The target is a bacterial DapH/DapD/GlmU-related protein.

Target sequence: NFIKIGKRSNIQDLSTVHVWHREFDKKGKLRDAGFPTIIGDDVTIGHNCVIHACVIKNRVLIGMNAVIMDNALIEEDSIVGAGSVVTKGKKFPPRSLILGNPAKFVRELNDEEVSFLKQSALNYVDFKNEFLKDL

Starting minibinder: MRVEASREGDYVTLKLISDDGHEESSLEVPAEEDEDGDVVVSAKDSNGNTASAVLDEDDRLSSAIVIDKNGRVLV

Folding the sequences together gives this model.
């Protein structure tokens, strides 16, 4: 399986991105197809996160120390709070504030919160560009 | 900044604590249990900060977040 990461997305240090690998039987036939990890555009993933075989859509913020487990789906313009555990197969609609272990929908994001998600990704692009100028 | 939460009967008290240990604000929010027995609360202080928290079935703080008036996550 593969990892896809969209434009302007960043993954902060100590975070791990992993896939669910394919399994084959003794005869070489596919037993388990696994699952890829797909991260959209303008996503910010904080420090020390575990991102495992899931789909994270555009303009999502993953707080530090969060765990996103197999077959989970985080739709656009959402925030996963620090330390949350999004359990296997859990799906959240767009504009979700997501907290807890196990994680749950808390409330819909307001317009200011959604606007800042895009800006958060742009801030990291600006930081990267300033660093590269000094090389 | 960090969030402290405690439940007293039908209410949850959320306290926003600065990095130097001072209480910036304190909010009382009705405790409403969800289908899992957890308490999920959100409240906005006079500074425009919105605090949200999940308390588990033992009334322990499971997770919290503070977002300022401009949408920036502070905690």
């Amino acid at each position: 399986n593969f990892i896809k990461i969209g434009k302007r997305s960043n993954i902060q240090d100590l975070s791990t991105v992993h896939v669910w690998h394919r399994e084959f039987d003794k005869k070489g036939k596919l037993r388990d197809a696994g699952f890829p990890t797909i991260i959209g555009d303008d996503v910010t993933i904080g420090h020390n996160c575990v991102i495992h075989a899931c789909v994270i859509k555009n303009r999502v913020l993953i707080g530090m120390n969060a765990v996103i487990m197999d077959n989970a789906l985080i739709e656009e313009d959402s925030i996963v709070g620090a330390g949350s555990v999004v359990t296997k197969g859990k799906k959240f609609p767009p504009r979700s504030l997501i907290l807890g272990n196990p994680a749950k929908f808390v409330r819909e994001l307001n317009d200011e919160e959604v606007s800042f998600l895009k800006q958060s990704a742009l801030n990291y692009v600006d930081f990267k560009n300033e660093f590269l100028k000094d090389l | 900044m960090r969030v402290e939460a405690s439940r007293e009967g039908d209410y949850v008290t959320l306290k926003l604590i600065s990095d130097d240990g001072h209480e910036e604000s304190s909010l009382e929010v009705p405790a409403e249990e969800d289908e899992d027995g957890d308490v999920v609360v959100s409240a906005k202080d006079s500074n425009g900060n919105t605090a949200s928290a999940v308390l588990d079935e033992d009334d322990r703080l499971s997770s919290a977040i503070v977002i300022d008036k401009n949408g920036r996550v502070l905690v």

Every structure and outcome here is a computed prediction, untested by experiment.

## Design 1: D34→P/A53→I/S63→T

D34→P/A53→I/S63→T reduces predicted binding relative to the parent, meaning the best design so far, here the starting binder. Loop residue D34 gives up its salt bridge to target K104. On the binder's strands, position 53 still only grazes target L99, while T63 trades L99 for packing and a backbone hydrogen bond at target G100. The lost charge pair may be the cost, but it is not tested alone.

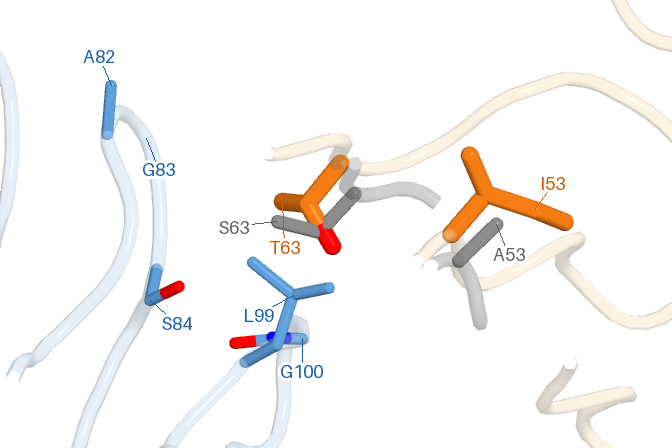
S63→T and A53→I near target L99 and G100, with old side chains gray, new ones orange and target residues blue. In every panel, a dashed line is a polar contact in that particular model; the description keeps to bonds found in a majority of the models.

## Design 2: T50→V

The binder bearing T50→V is predicted to perform like the parent, which is kept. Threonine and valine both merely brush target R107, so exchanging a hydroxyl for a methyl at this strand position probably has little to act on.

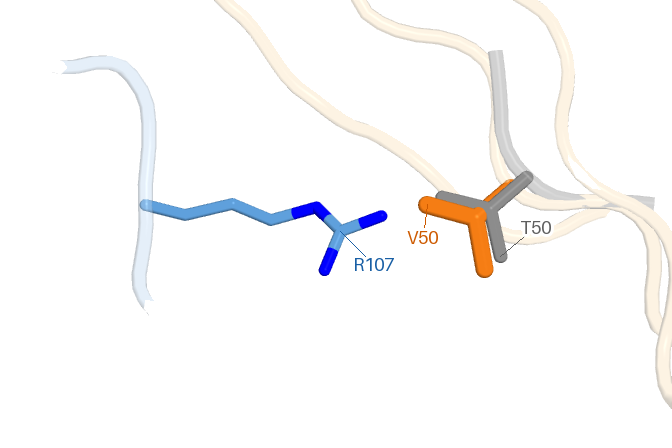
T50→V beside target R107.

## Design 3: S63→D/I67→M/V73→I

S63→D/I67→M/V73→I has essentially no effect on modelled binding and is not adopted. D63 adds hydrogen bonds to target S84 and the G100 backbone. M67 reaches target L97 as well as E113, and I73 adds target F116 to L61 and I79. These extra contacts leave the tie unexplained.

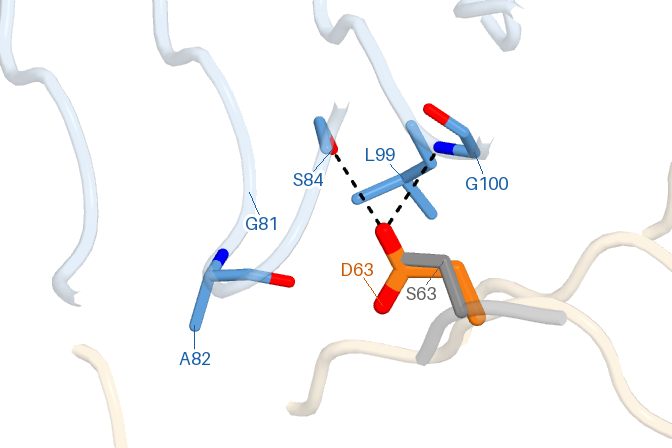
S63→D with target S84, L99 and G100.

## Design 4: V40→I/S62→T/N70→I

The V40→I/S62→T/N70→I variant is expected to engage the target more strongly than the parent, and becomes the new parent. Strand residue I40, one carbon larger than valine, keeps target V106 and reaches K104. Loop residue I70 rests against target F116, which asparagine only skimmed, while position 62 loses its faint contact with target G100 and N101. Added nonpolar packing plausibly helps, though no single replacement can take the credit.

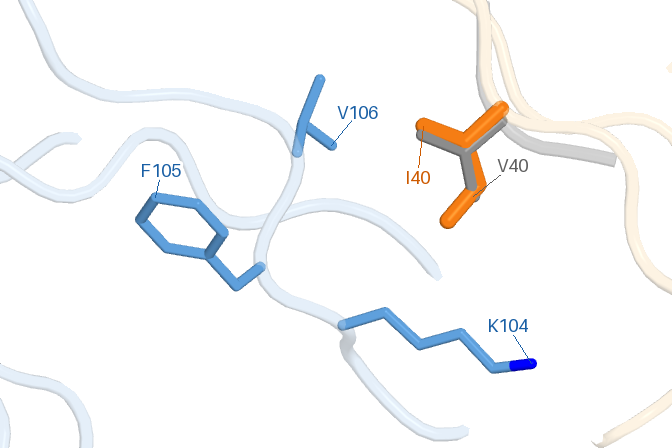
V40→I beside target K104, F105 and V106.

## Design 5: I65→V

I65→V against the parent is a predicted tie, so isoleucine stays. Both side chains extend from a binder strand onto target L97 and L99. A smaller branched hydrocarbon apparently serves these leucines about equally well.

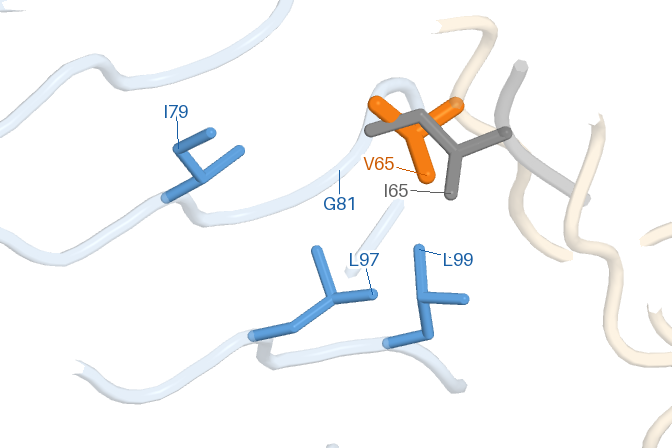
I65→V facing target I79, L97 and L99.

## Design 6: I65→Q

What I65→Q does to predicted binding is reduce it sharply. Glutamine lies against target I79 and L97 but loses L99, and the binder's I70 and V73 lose their packing on target F116 and I79, respectively. Since valine is tolerated, the likely trouble is a polar amide among hydrocarbon side chains that cannot hydrogen-bond to it.

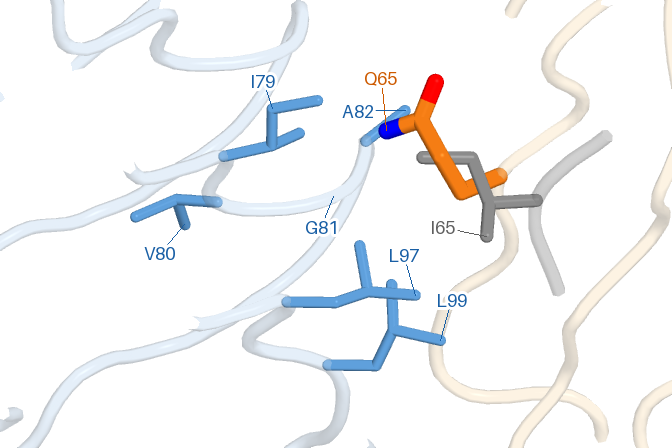
I65→Q among target I79, L97 and L99.

## Design 7: D38→N

The binder with D38→N underperforms the parent in the prediction. Aspartate in this loop forms a salt bridge with target K104, whereas the similarly sized, neutral asparagine hardly meets it. The replacement seems to remove an attraction and supply nothing in return.

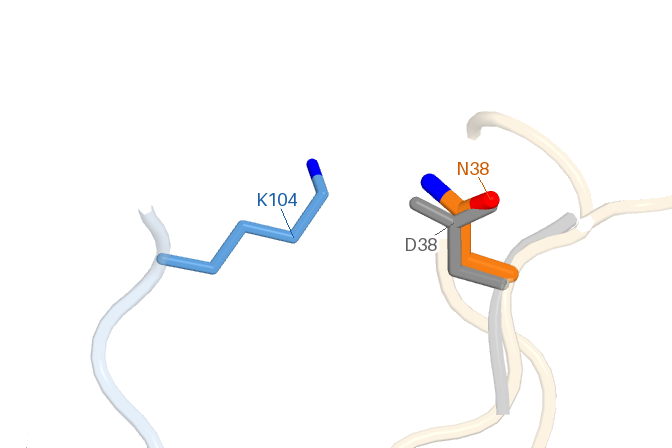
D38→N next to target K104.

## Design 8: I40→V/I67→V/I70→N

I40→V/I67→V/I70→N is computed to be unfavorable. V40 keeps target V106 but loses K104, N70 only skims target F116, and V67 preserves the contact with target E113. Two of these replacements undo parts of design 4, which suggests that the packing gained there is useful, although the change at 67 may contribute too.

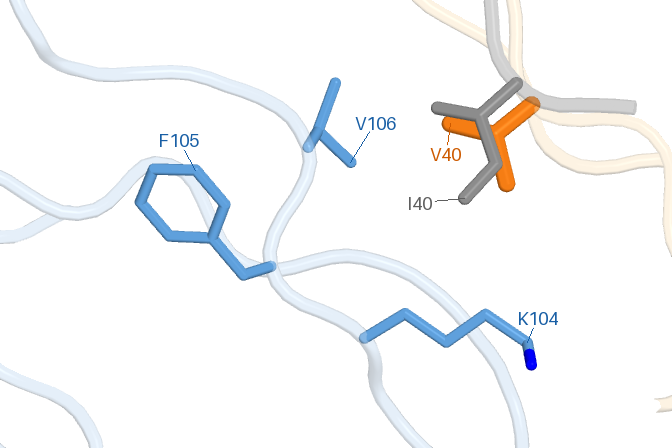
I40→V near target K104, F105 and V106.

## Design 9: D36→P/T50→E/S63→N

The D36→P/T50→E/S63→N variant is predicted to bind less strongly than the parent. Proline removes the salt bridge from loop position 36 to target K104. E50 gains one with target R107 but sits near the like-charged target E113. N63 hydrogen-bonds to the target backbone at A82 and G83 and packs against L99 and G100. The lost bridge and new repulsion may outweigh these gains.

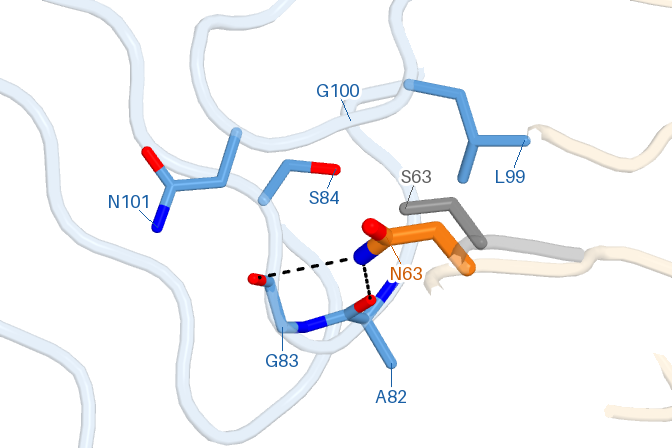
S63→N with target A82, G83, L99 and G100.

## Design 10: V54→I/I65→S/R72→P

V54→I/I65→S/R72→P leaves a large predicted advantage with the parent. There, V54 contacts target L99, I65 covers L97 and L99, and loop residue R72 lies against target F116. The variant cannot be placed reliably, so its contacts are unknown. A polar serine at 65 is one suspect, given the glutamine result.

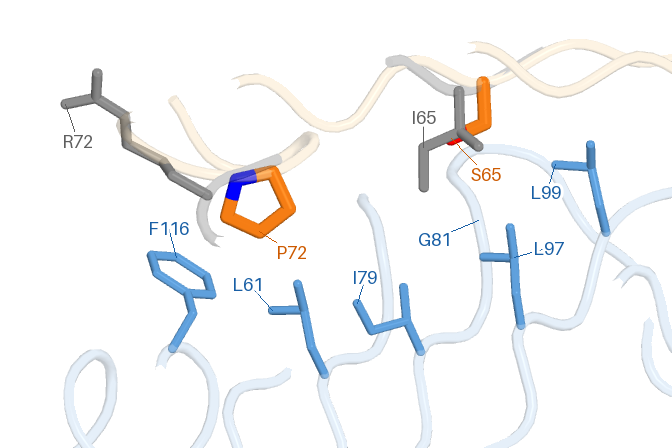
R72→P and I65→S with target L97, L99 and F116.

## Design 11: D34→Q/T50→R/I70→M

D34→Q/T50→R/I70→M does essentially nothing to predicted binding, and the parent stays. Q34 packs against target K104 in place of a salt bridge, R50 brings positive charge near target R107, and M70 largely withdraws from target F116. These look like losses, so the contacts do not readily explain the tie.

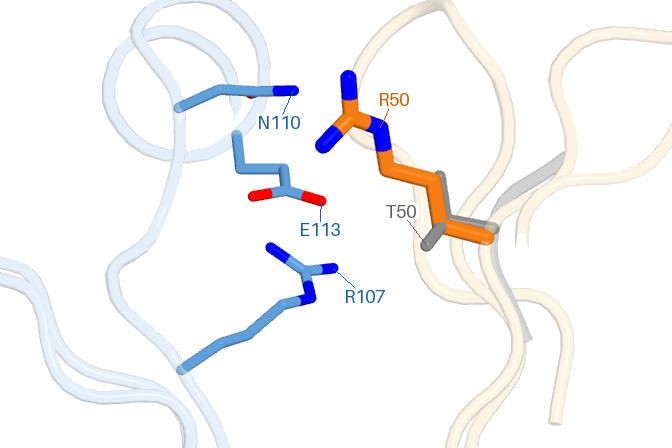
T50→R near target R107, N110 and E113.

## Design 12: D36→G/S42→L/I65→M

The binder carrying D36→G/S42→L/I65→M is predicted to fall far short of the parent, and has no dependable bound arrangement. Glycine removes a carboxylate that paired with target K104. Leucine adds bulk where strand residue S42 grazed target V106 and R107, and methionine replaces the branched side chain over target L97 and L99. Any of these could contribute.

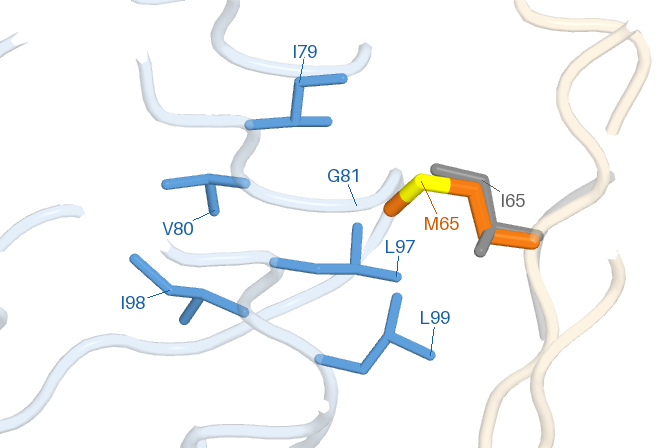
I65→M near target I79, L97 and L99, with the variant laid onto the parent's pose.

## Design 13: S52→V

S52→V is strongly unfavorable for modelled binding. This strand serine lightly touches target L97, L99, V106 and R107. Valine packs against L99, but contacts shift elsewhere: the binder gains some at target A82, S84 and G100, while its I70 and V73 lose target F116 and I79. Perhaps the branched side chain fits poorly here and changes how the binder sits.

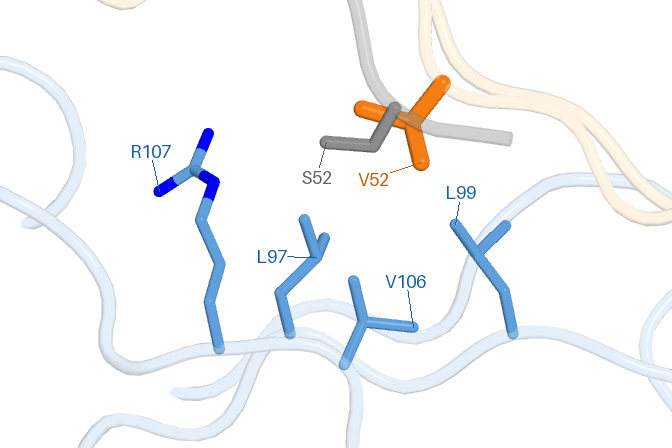
S52→V amid target L97, L99, V106 and R107.

## Design 14: V54→M/G71→V/V73→Y

The V54→M/G71→V/V73→Y variant is expected to engage far less strongly than the parent. All three residues grow: V54 lay against target L99, G71 skirted target E112, E113 and F116, and V73 met target L61 and I79. Crowding or loop strain is plausible, but the variant's placement is too uncertain to tell.

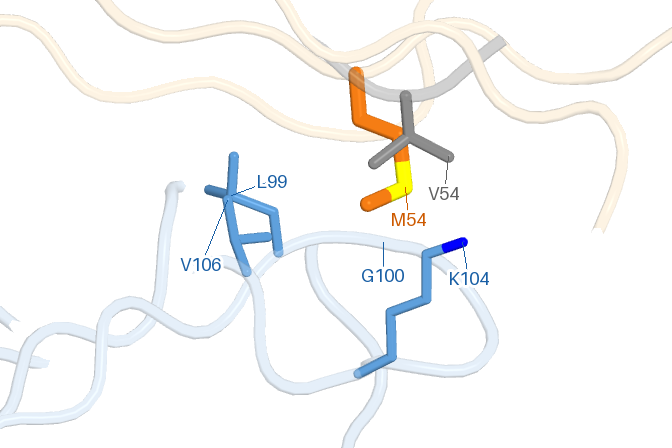
V54→M with target L99, G100, K104 and V106.

## Design 15: D38→F

D38→F versus the parent gives the predicted advantage to the variant, which is carried forward. The salt bridge to target K104 gives way to packing against target P102 and K104. An aromatic ring suits the proline ring and the hydrocarbon stem of lysine, and probably repays the lost charge as asparagine could not. Elsewhere, binder S63 gains a hydrogen bond to the target A82 backbone, while binder I70 eases off target F116.

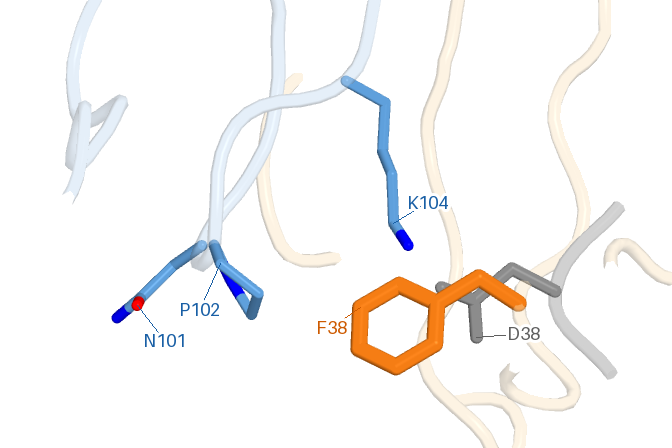
D38→F beside target N101, P102 and K104.

## Design 16: F38→M/S63→A/V73→T

F38→M/S63→A/V73→T lowers predicted binding relative to the new parent. M38 loses the ring's packing on target P102 and K104. A63 keeps target L99 but lacks the hydroxyl that bonded to target A82 and S84, and the more polar T73 scarcely reaches target L61 and I79. Three sites loosen together, so their shares cannot be separated.

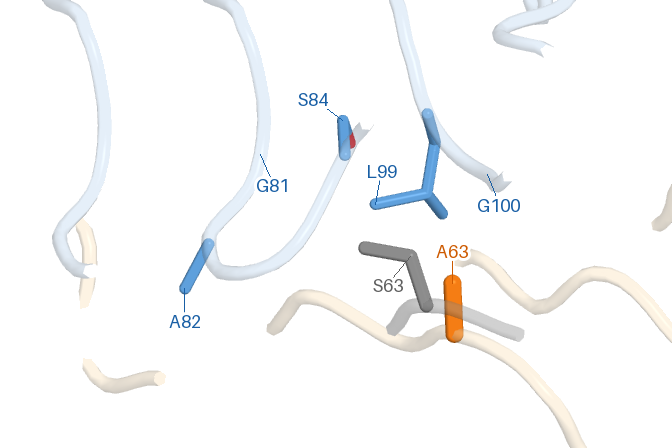
S63→A near target A82, S84 and L99.

## Design 17: I70→N/V73→P/V75→N

The binder bearing I70→N/V73→P/V75→N outperforms the parent in the prediction and replaces it. In the binder's terminal loop, P73 keeps target L61 and exchanges I79 for F116. Position 70 only grazes target E112 and F116 before and after, so unlike in design 8, it has little packing to lose. Position 75 makes no lasting contact either way. Proline may steady the loop against these nonpolar residues, but its effect is not isolated.

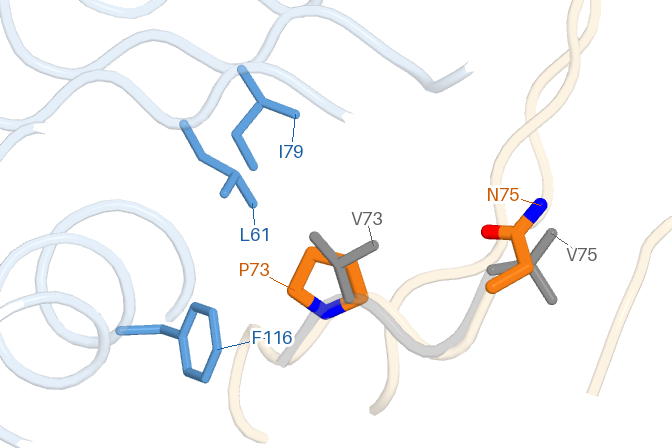
V73→P and V75→N with target L61, I79 and F116.

## Design 18: V41→T/T50→M/V54→L

V41→T/T50→M/V54→L is unfavorable for computed binding and is not kept. T41 loses a faint touch on target V106, and M50 gains packing on target R107. L54 retains target K104 but leaves L99 and G100, while the binder's F38 loses target P102 and its T62 loses G100 and N101. The larger leucine may push the binder off this target loop.

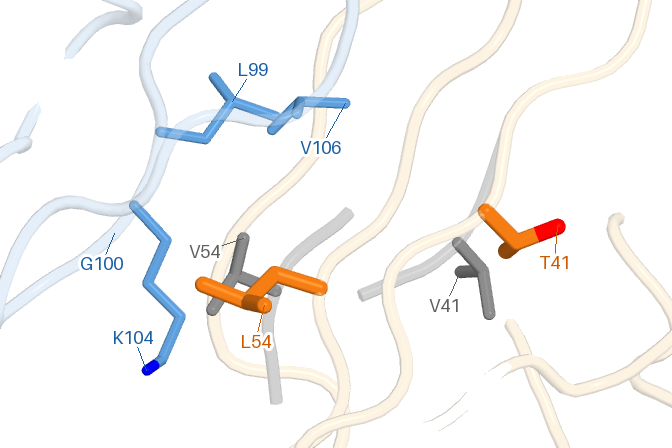
V54→L and V41→T near target L99, G100, K104 and V106.

## The resulting binder

Design 17 is the best overall, with far better predicted binding than the start and a confidently modelled interface. It carries D38→F/V40→I/S62→T/V73→P/V75→N, position 70 having returned to asparagine.

Final sequence: MRVEASREGDYVTLKLISDDGHEESSLEVPAEEDEDGFVIVSAKDSNGNTASAVLDEDDRLTSAIVIDKNGRPLN

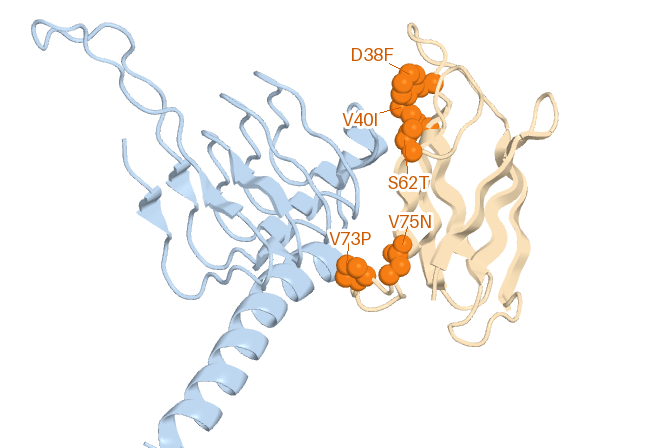
The final complex, with the target pale blue, the binder pale orange and side chains that differ from the start as orange spheres.

## What this target wants

The predictions favor compact hydrophobic side chains on the binder's strands: isoleucine or valine at 65 over target L97 and L99, valine at 54 against L99 and G100, and isoleucine at 40 against K104 and V106. Around target K104, they favor phenylalanine at binder position 38, also covering target P102, alongside aspartates at 34 and 36, though one tied design does without the charge at 34.

In the best model, binder S63 hydrogen-bonds to target A82 and S84, binder T62 meets target G100 and N101, and binder I67 rests on target E113. The binder's R72 and P73 cover target F116, with the proline also reaching target L61.

The clearest things to avoid in the binder are polar glutamine at 65, valine in place of the small serine at 52, and asparagine at 38. Larger residues at 54, proline at 34 or 36, and glycine at 36 also accompany weaker predicted binding, but are seen only together with other replacements.